The target is a secretion system C-terminal sorting domain-containing protein from Flavobacteriaceae.

Target sequence: MLGGSTAFAQSGLRYNNEPRYANQNIEGLSIYPNPAVSNGKLYIESTKNEPKEVELYNVVGKKVFTTTVNNRELNLPYSVNAGIYIMKIKESNATATRKIVVK

Starting binder: EDDADDDAAIDDFIKDPAAVKKARKKAKKVIRRFEGGGEEEEDDDDEDIGNPDPDVVLTIKDIWKRIEKKLAAS

All structures and binding outcomes described here were predicted by a model, and none was measured experimentally.

Trial 1 applied p.Ala27Asp/p.Ile49Thr to the starting binder, the initial reference. Binder Ala27, in helix 2, had grazed target Val59 and Val60, while the loop residue Ile49 had no lasting contact. Predicted affinity fell sharply, and both swaps were discarded. Asp27 pressed against the two valines, and the binder shifted, losing contacts that included its Lys26 with target Val60. A carboxylate against nonpolar side chains was the likelier cause, although the swaps were not tested separately.

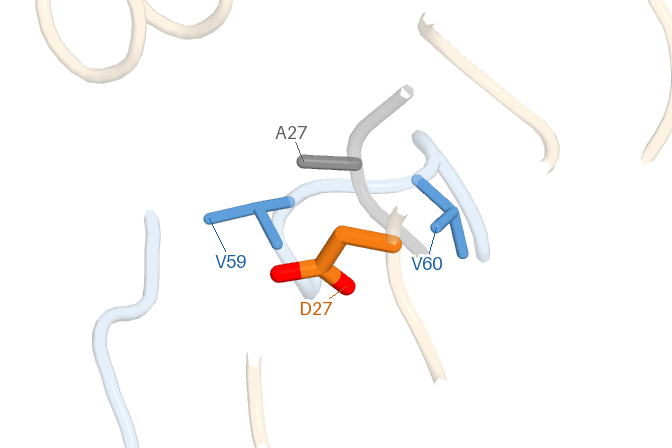
The p.Ala27Asp swap beside target Val59 and Val60, with the old side chain gray, the new one orange and target residues blue. Dashes in these pictures mark polar contacts in a single prediction; a bond that most other predictions lack is treated as absent in the text.

Trial 2, p.Pro52Glu, replaced a binder loop proline that rested on target Tyr57. Predicted affinity was essentially unchanged, so the reference stayed. Glu52 found no consistent partner and the salt bridge from binder Asp48 to target Lys62 disappeared, while binder Ala27 settled against target Val60. Neither lost contact appeared essential.

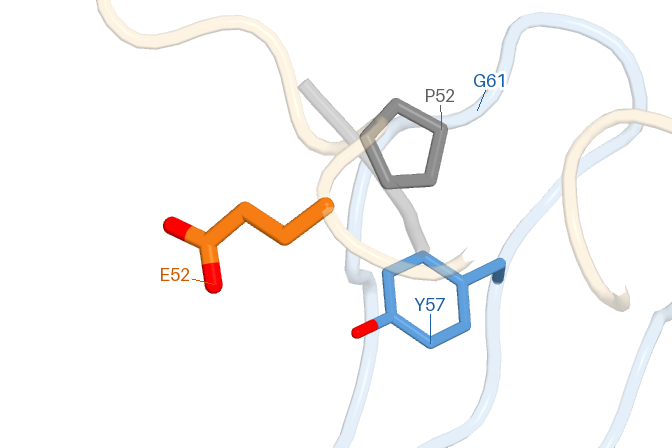
The p.Pro52Glu swap with target Tyr57 and Gly61.

In trial 3, p.Lys26Arg/p.Arg66Lys exchanged two basic residues. Binder Lys26, in helix 2, lay against target Val60, and binder Arg66, in helix 3, sat near the like charge of target Lys99. The variant roughly matched the reference in silico and was not kept. Both relationships persisted, though binder Asp48 again lost its salt bridge. Conserving the charges probably left the local chemistry much the same.

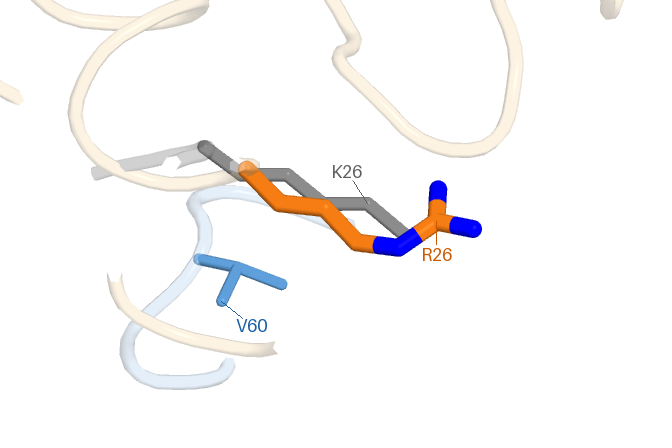
The p.Lys26Arg swap next to target Val60.

Trial 4 returned to the binder proline on target Tyr57 with p.Pro52Val. Predicted affinity held steady, and the proline remained. Val52 only brushed target Gly61, again suggesting that contact with the tyrosine from this position mattered little.

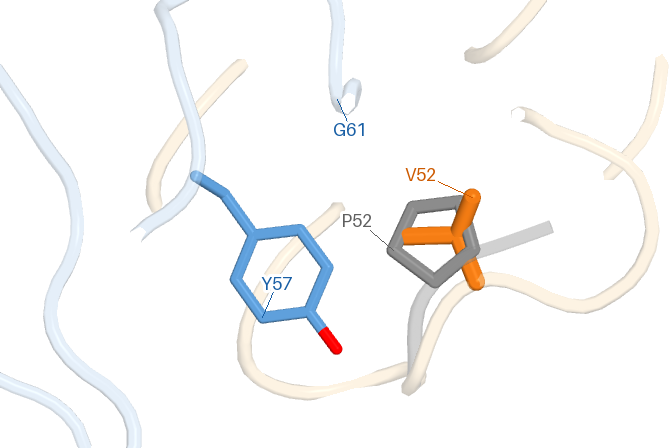
The p.Pro52Val swap with target Tyr57 and Gly61.

Trial 5, p.Asp5Val/p.Asp53Pro, removed two acidic side chains. Binder Asp5, in helix 1, had touched target Pro35, and binder Asp53, in the loop before helix 3, had formed a salt bridge with target Lys88. Predicted affinity rose, and the variant became the reference. Val5 met target Ile84 and Lys99, while Pro53 lay against target Tyr57 and Lys88. Binder Thr59 also gained a hydrogen bond to target Thr97, and binder Asp6 lost its salt bridge to target Lys99. Added nonpolar contact plausibly outweighed the lost charge pairs, but neither swap could be credited alone.

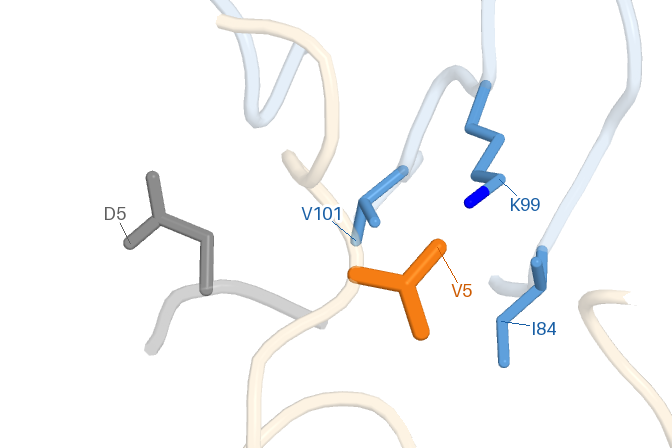
The p.Asp5Val swap near target Ile84, Lys99 and Val101.

Trial 6 made p.Asp6Leu in helix 1, where the binder's aspartate now lacked a regular partner. This design outperformed the reference in silico and replaced it. Leu6 took over target Ile84 and Lys99 from binder Val5, which moved to target Asn34, Pro35 and Val101. Leucine suits both an isoleucine and the hydrocarbon stem of a lysine, so the helix probably covered this nonpolar patch more fully.

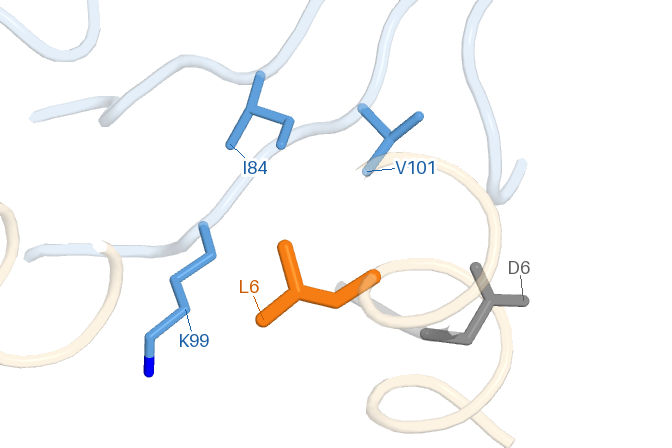
The p.Asp6Leu swap with target Ile84, Lys99 and Val101.

In trial 7, p.Arg66Leu removed the binder's positive charge near target Lys99. Predicted affinity hardly moved, and the swap was dropped. Leu66 made no sustained contact, and binder Asp62 lost its salt bridge to that lysine. Any relief of repulsion may have been offset by this loss.

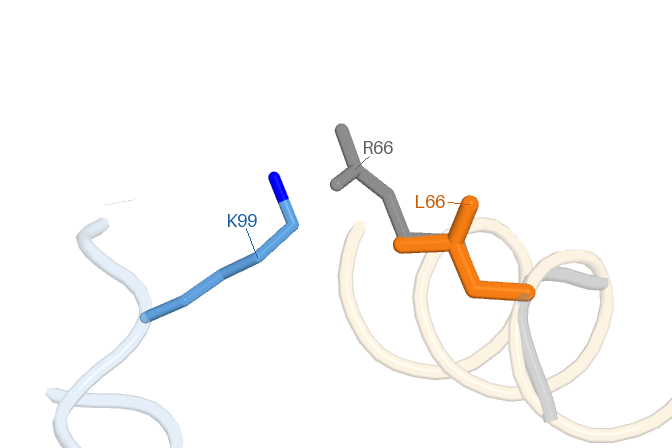
The p.Arg66Leu swap near target Lys99.

Trial 8, p.Val30Tyr, enlarged a binder helix 2 residue that only skimmed target Val60. The variant underperformed in silico and was set aside. Tyr30 lay against target Val60 and Gly61, so the added contact did not itself explain the decline. The aromatic ring may have been too bulky to sit comfortably beside this target loop.

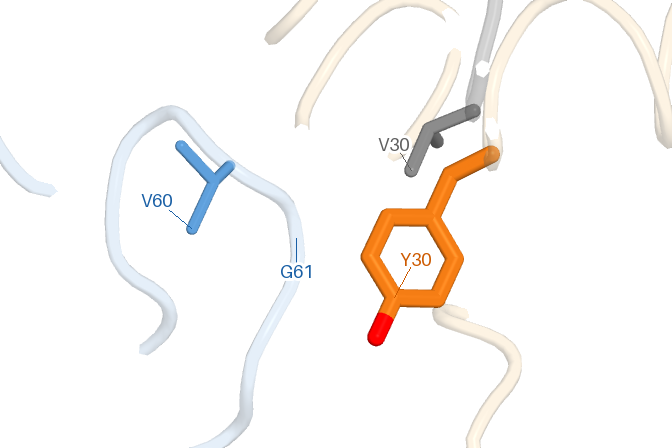
The p.Val30Tyr swap beside target Val60 and Gly61.

Trial 9 combined p.Ala23Asp/p.Pro52Val. Binder Ala23, in helix 2, was just within reach of target Val60, and binder Pro52 now rested on target Tyr57 and Gly61. Predicted affinity stayed level, leaving the reference in place. Asp23 engaged Val60 more closely, Val52 retained only Gly61, and binder Ile60 reached target Val59. Position 23 seemed able to tolerate a charge, perhaps because it could remain partly in water.

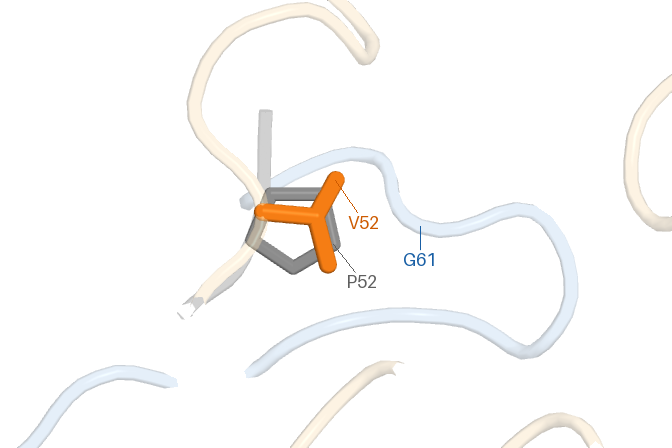
The p.Pro52Val swap next to target Gly61.

Trial 10, p.Val30Leu/p.Pro52Thr, changed the binder valine bordering target Val60 and the proline on target Tyr57 and Gly61. The pair performed much like the reference in silico and was not retained. Leu30 made only glancing contact with target Val60 and Gly61, while Thr52 hydrogen-bonded to the glycine's backbone. Leucine apparently avoided the crowding suspected for tyrosine, and the new hydrogen bond brought no evident net benefit.

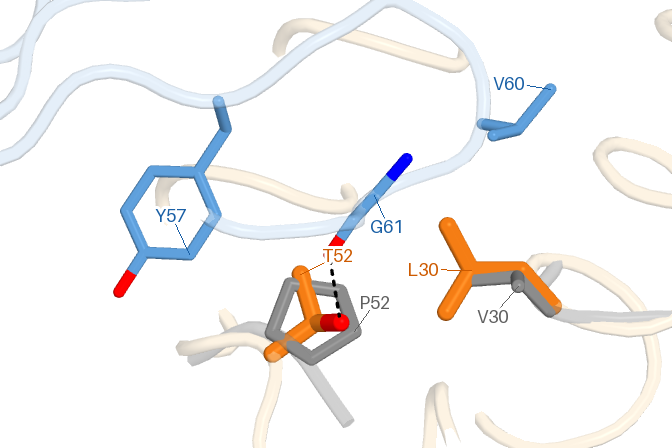
The p.Val30Leu/p.Pro52Thr swaps with target Tyr57, Val60 and Gly61.

Trial 11 introduced p.Ala27Gln/p.Thr59Ile. Binder Ala27 lightly touched target Val59 and Val60, while binder Thr59, in helix 3, sat against target Ile86 and Lys99 and hydrogen-bonded to Thr97. There was no clear change in predicted affinity, and the reference stood. Gln27 leaned on Val60, and Ile59 preserved the threonine's packing without its hydrogen bond. That bond therefore looked dispensable, and position 27 seemed to accept a neutral polar side chain.

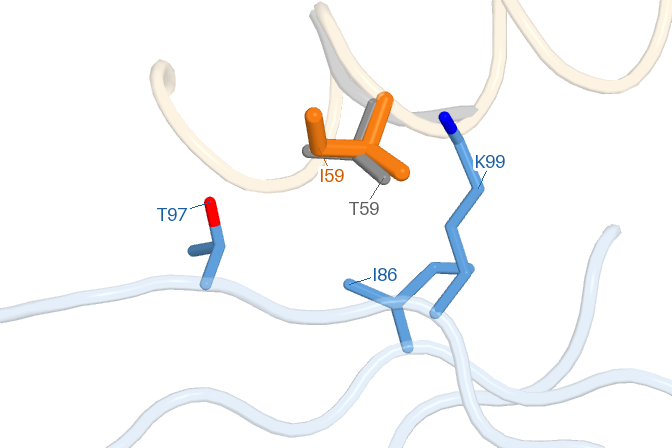
The p.Thr59Ile swap among target Ile86, Thr97 and Lys99.

Trial 12, p.Glu1Thr, altered the binder's first residue, which had no stable contact with the target. Predicted affinity rose, making this the new reference. Thr1 had no stable contact either, so the contacts did not explain the gain. An effect on the start of helix 1 was one possibility.

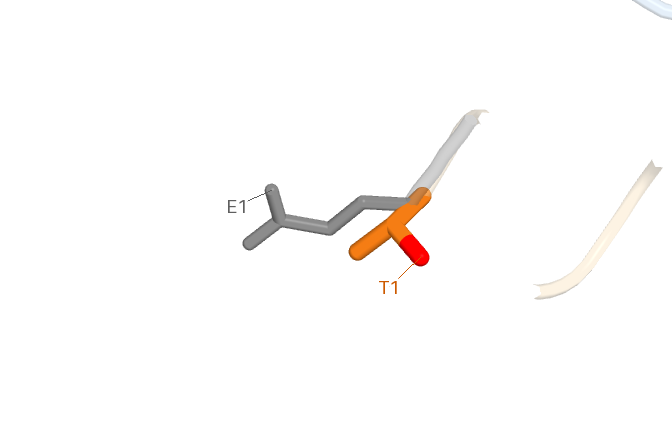
The p.Glu1Thr swap, with no target residue close enough to be drawn.

In trial 13, the swaps were p.Ala23Val/p.Ile63Glu. Binder Ala23 grazed target Val60, whereas binder Ile63, in helix 3, nestled among target Val59, Ile84, Ile86 and Lys99. Predicted affinity fell, and neither swap was kept. Val23 remained peripheral. Glu63 formed a salt bridge with Lys99 and still touched Ile84, but gave up Val59 and Ile86. Position 63 was the more probable source of the decline, with a charge pair failing to repay the loss of hydrophobic packing.

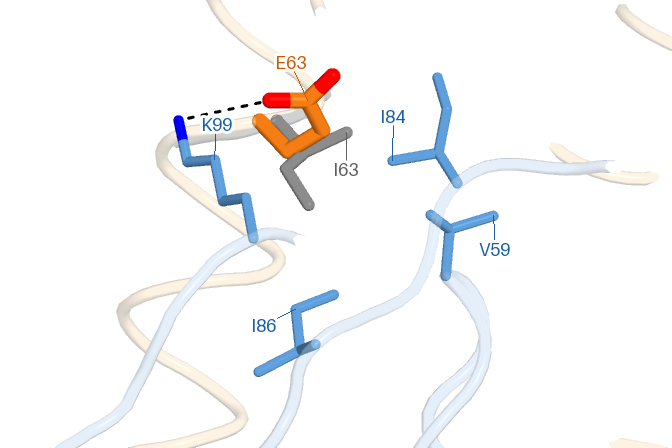
The p.Ile63Glu swap among target Val59, Ile84, Ile86 and Lys99.

Trial 14 placed p.Val5Asn/p.Ile10Asp in helix 1. Binder Val5 had contacted target Asn34, Pro35 and Val101, and binder Ile10 had brushed target Ile84. The variant underperformed by a wide margin in silico and was discarded. Asn5 kept only a faint contact with Pro35, Asp10 formed a salt bridge with target Lys99, and binder Leu6 and Ala9 both left Ile84. Together, the polar replacements probably disrupted the helix's nonpolar face, though their separate shares were unknown.

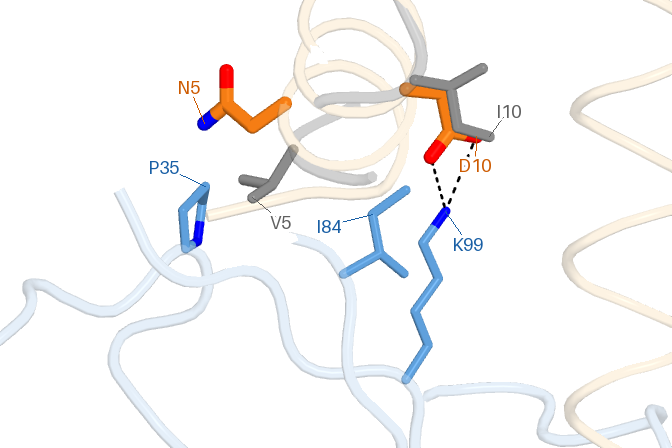
The p.Val5Asn/p.Ile10Asp swaps with target Pro35, Ile84 and Lys99.

Trial 15, p.Thr59Val, put a methyl group in place of the binder hydroxyl that bonded to target Thr97. Predicted affinity was about the same, so threonine stayed. The new valine still lay against target Ile86 and Lys99. As with isoleucine earlier, filling this space seemed to matter more than making the hydrogen bond.

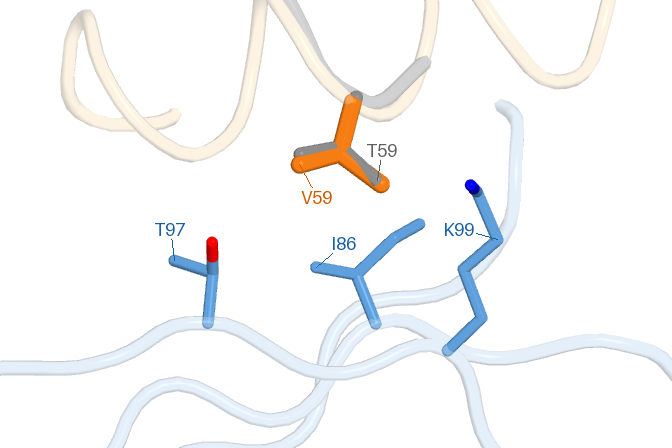
The p.Thr59Val swap among target Ile86, Thr97 and Lys99.

Trial 16 made p.Val30Trp, at the binder valine on the fringe of target Val60. Predicted affinity fell, and the reference was retained. Trp30 pressed on target Val60 and Gly61 and hydrogen-bonded to the Val60 backbone. Since tyrosine had also lowered predicted affinity while leucine was tolerated in a paired swap, aromatic bulk was the likely difficulty.

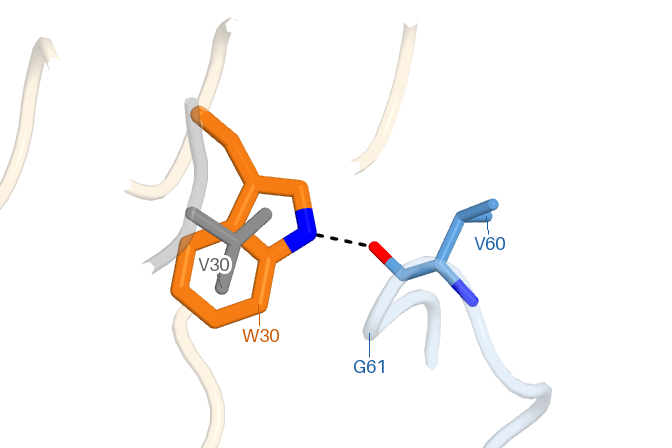
The p.Val30Trp swap beside target Val60 and Gly61.

The best design overall came from trial 12 and carried p.Glu1Thr/p.Asp5Val/p.Asp6Leu/p.Asp53Pro. It far outperformed the starting binder in silico, and its interface was predicted with confidence.

Final binder: TDDAVLDAAIDDFIKDPAAVKKARKKAKKVIRRFEGGGEEEEDDDDEDIGNPPPDVVLTIKDIWKRIEKKLAAS

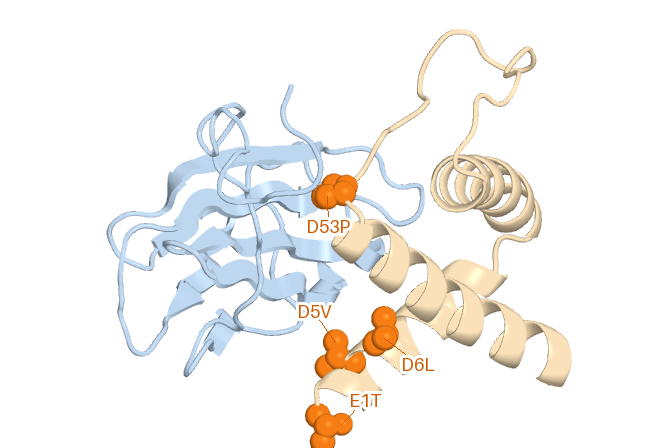
The whole final complex, with the target pale blue, the binder pale orange and side chains that differ from the start as orange spheres.

The predictions favored a binder that covered the target's hydrophobic strand residues with aliphatic side chains. In helix 1, this meant Val5 against target Pro35 and Val101, Leu6 against Ile84 and Lys99, and Ala9 against Ile84 and Val101. In helix 3, it meant Ile63 spanning target Val59, Ile84 and Ile86, with threonine, valine or isoleucine at binder position 59. Binder Pro53 and Val56 covered target Tyr57 and Lys88. Around these contacts, binder Asp48, Asp55 and Asp62 paired with target Lys62, Lys88 and Lys99, respectively, although these aspartates, like Ala9 and Val56, were never varied. Binder positions 52 and 66 accepted every replacement tried.

The predictions disfavored large aromatic rings at binder position 30. They also disfavored variants carrying Asp27, Glu63, or Asn5 with Asp10, though that evidence came from paired swaps. In these models, a new salt bridge to target Lys99 did not make up for nonpolar contact lost around it.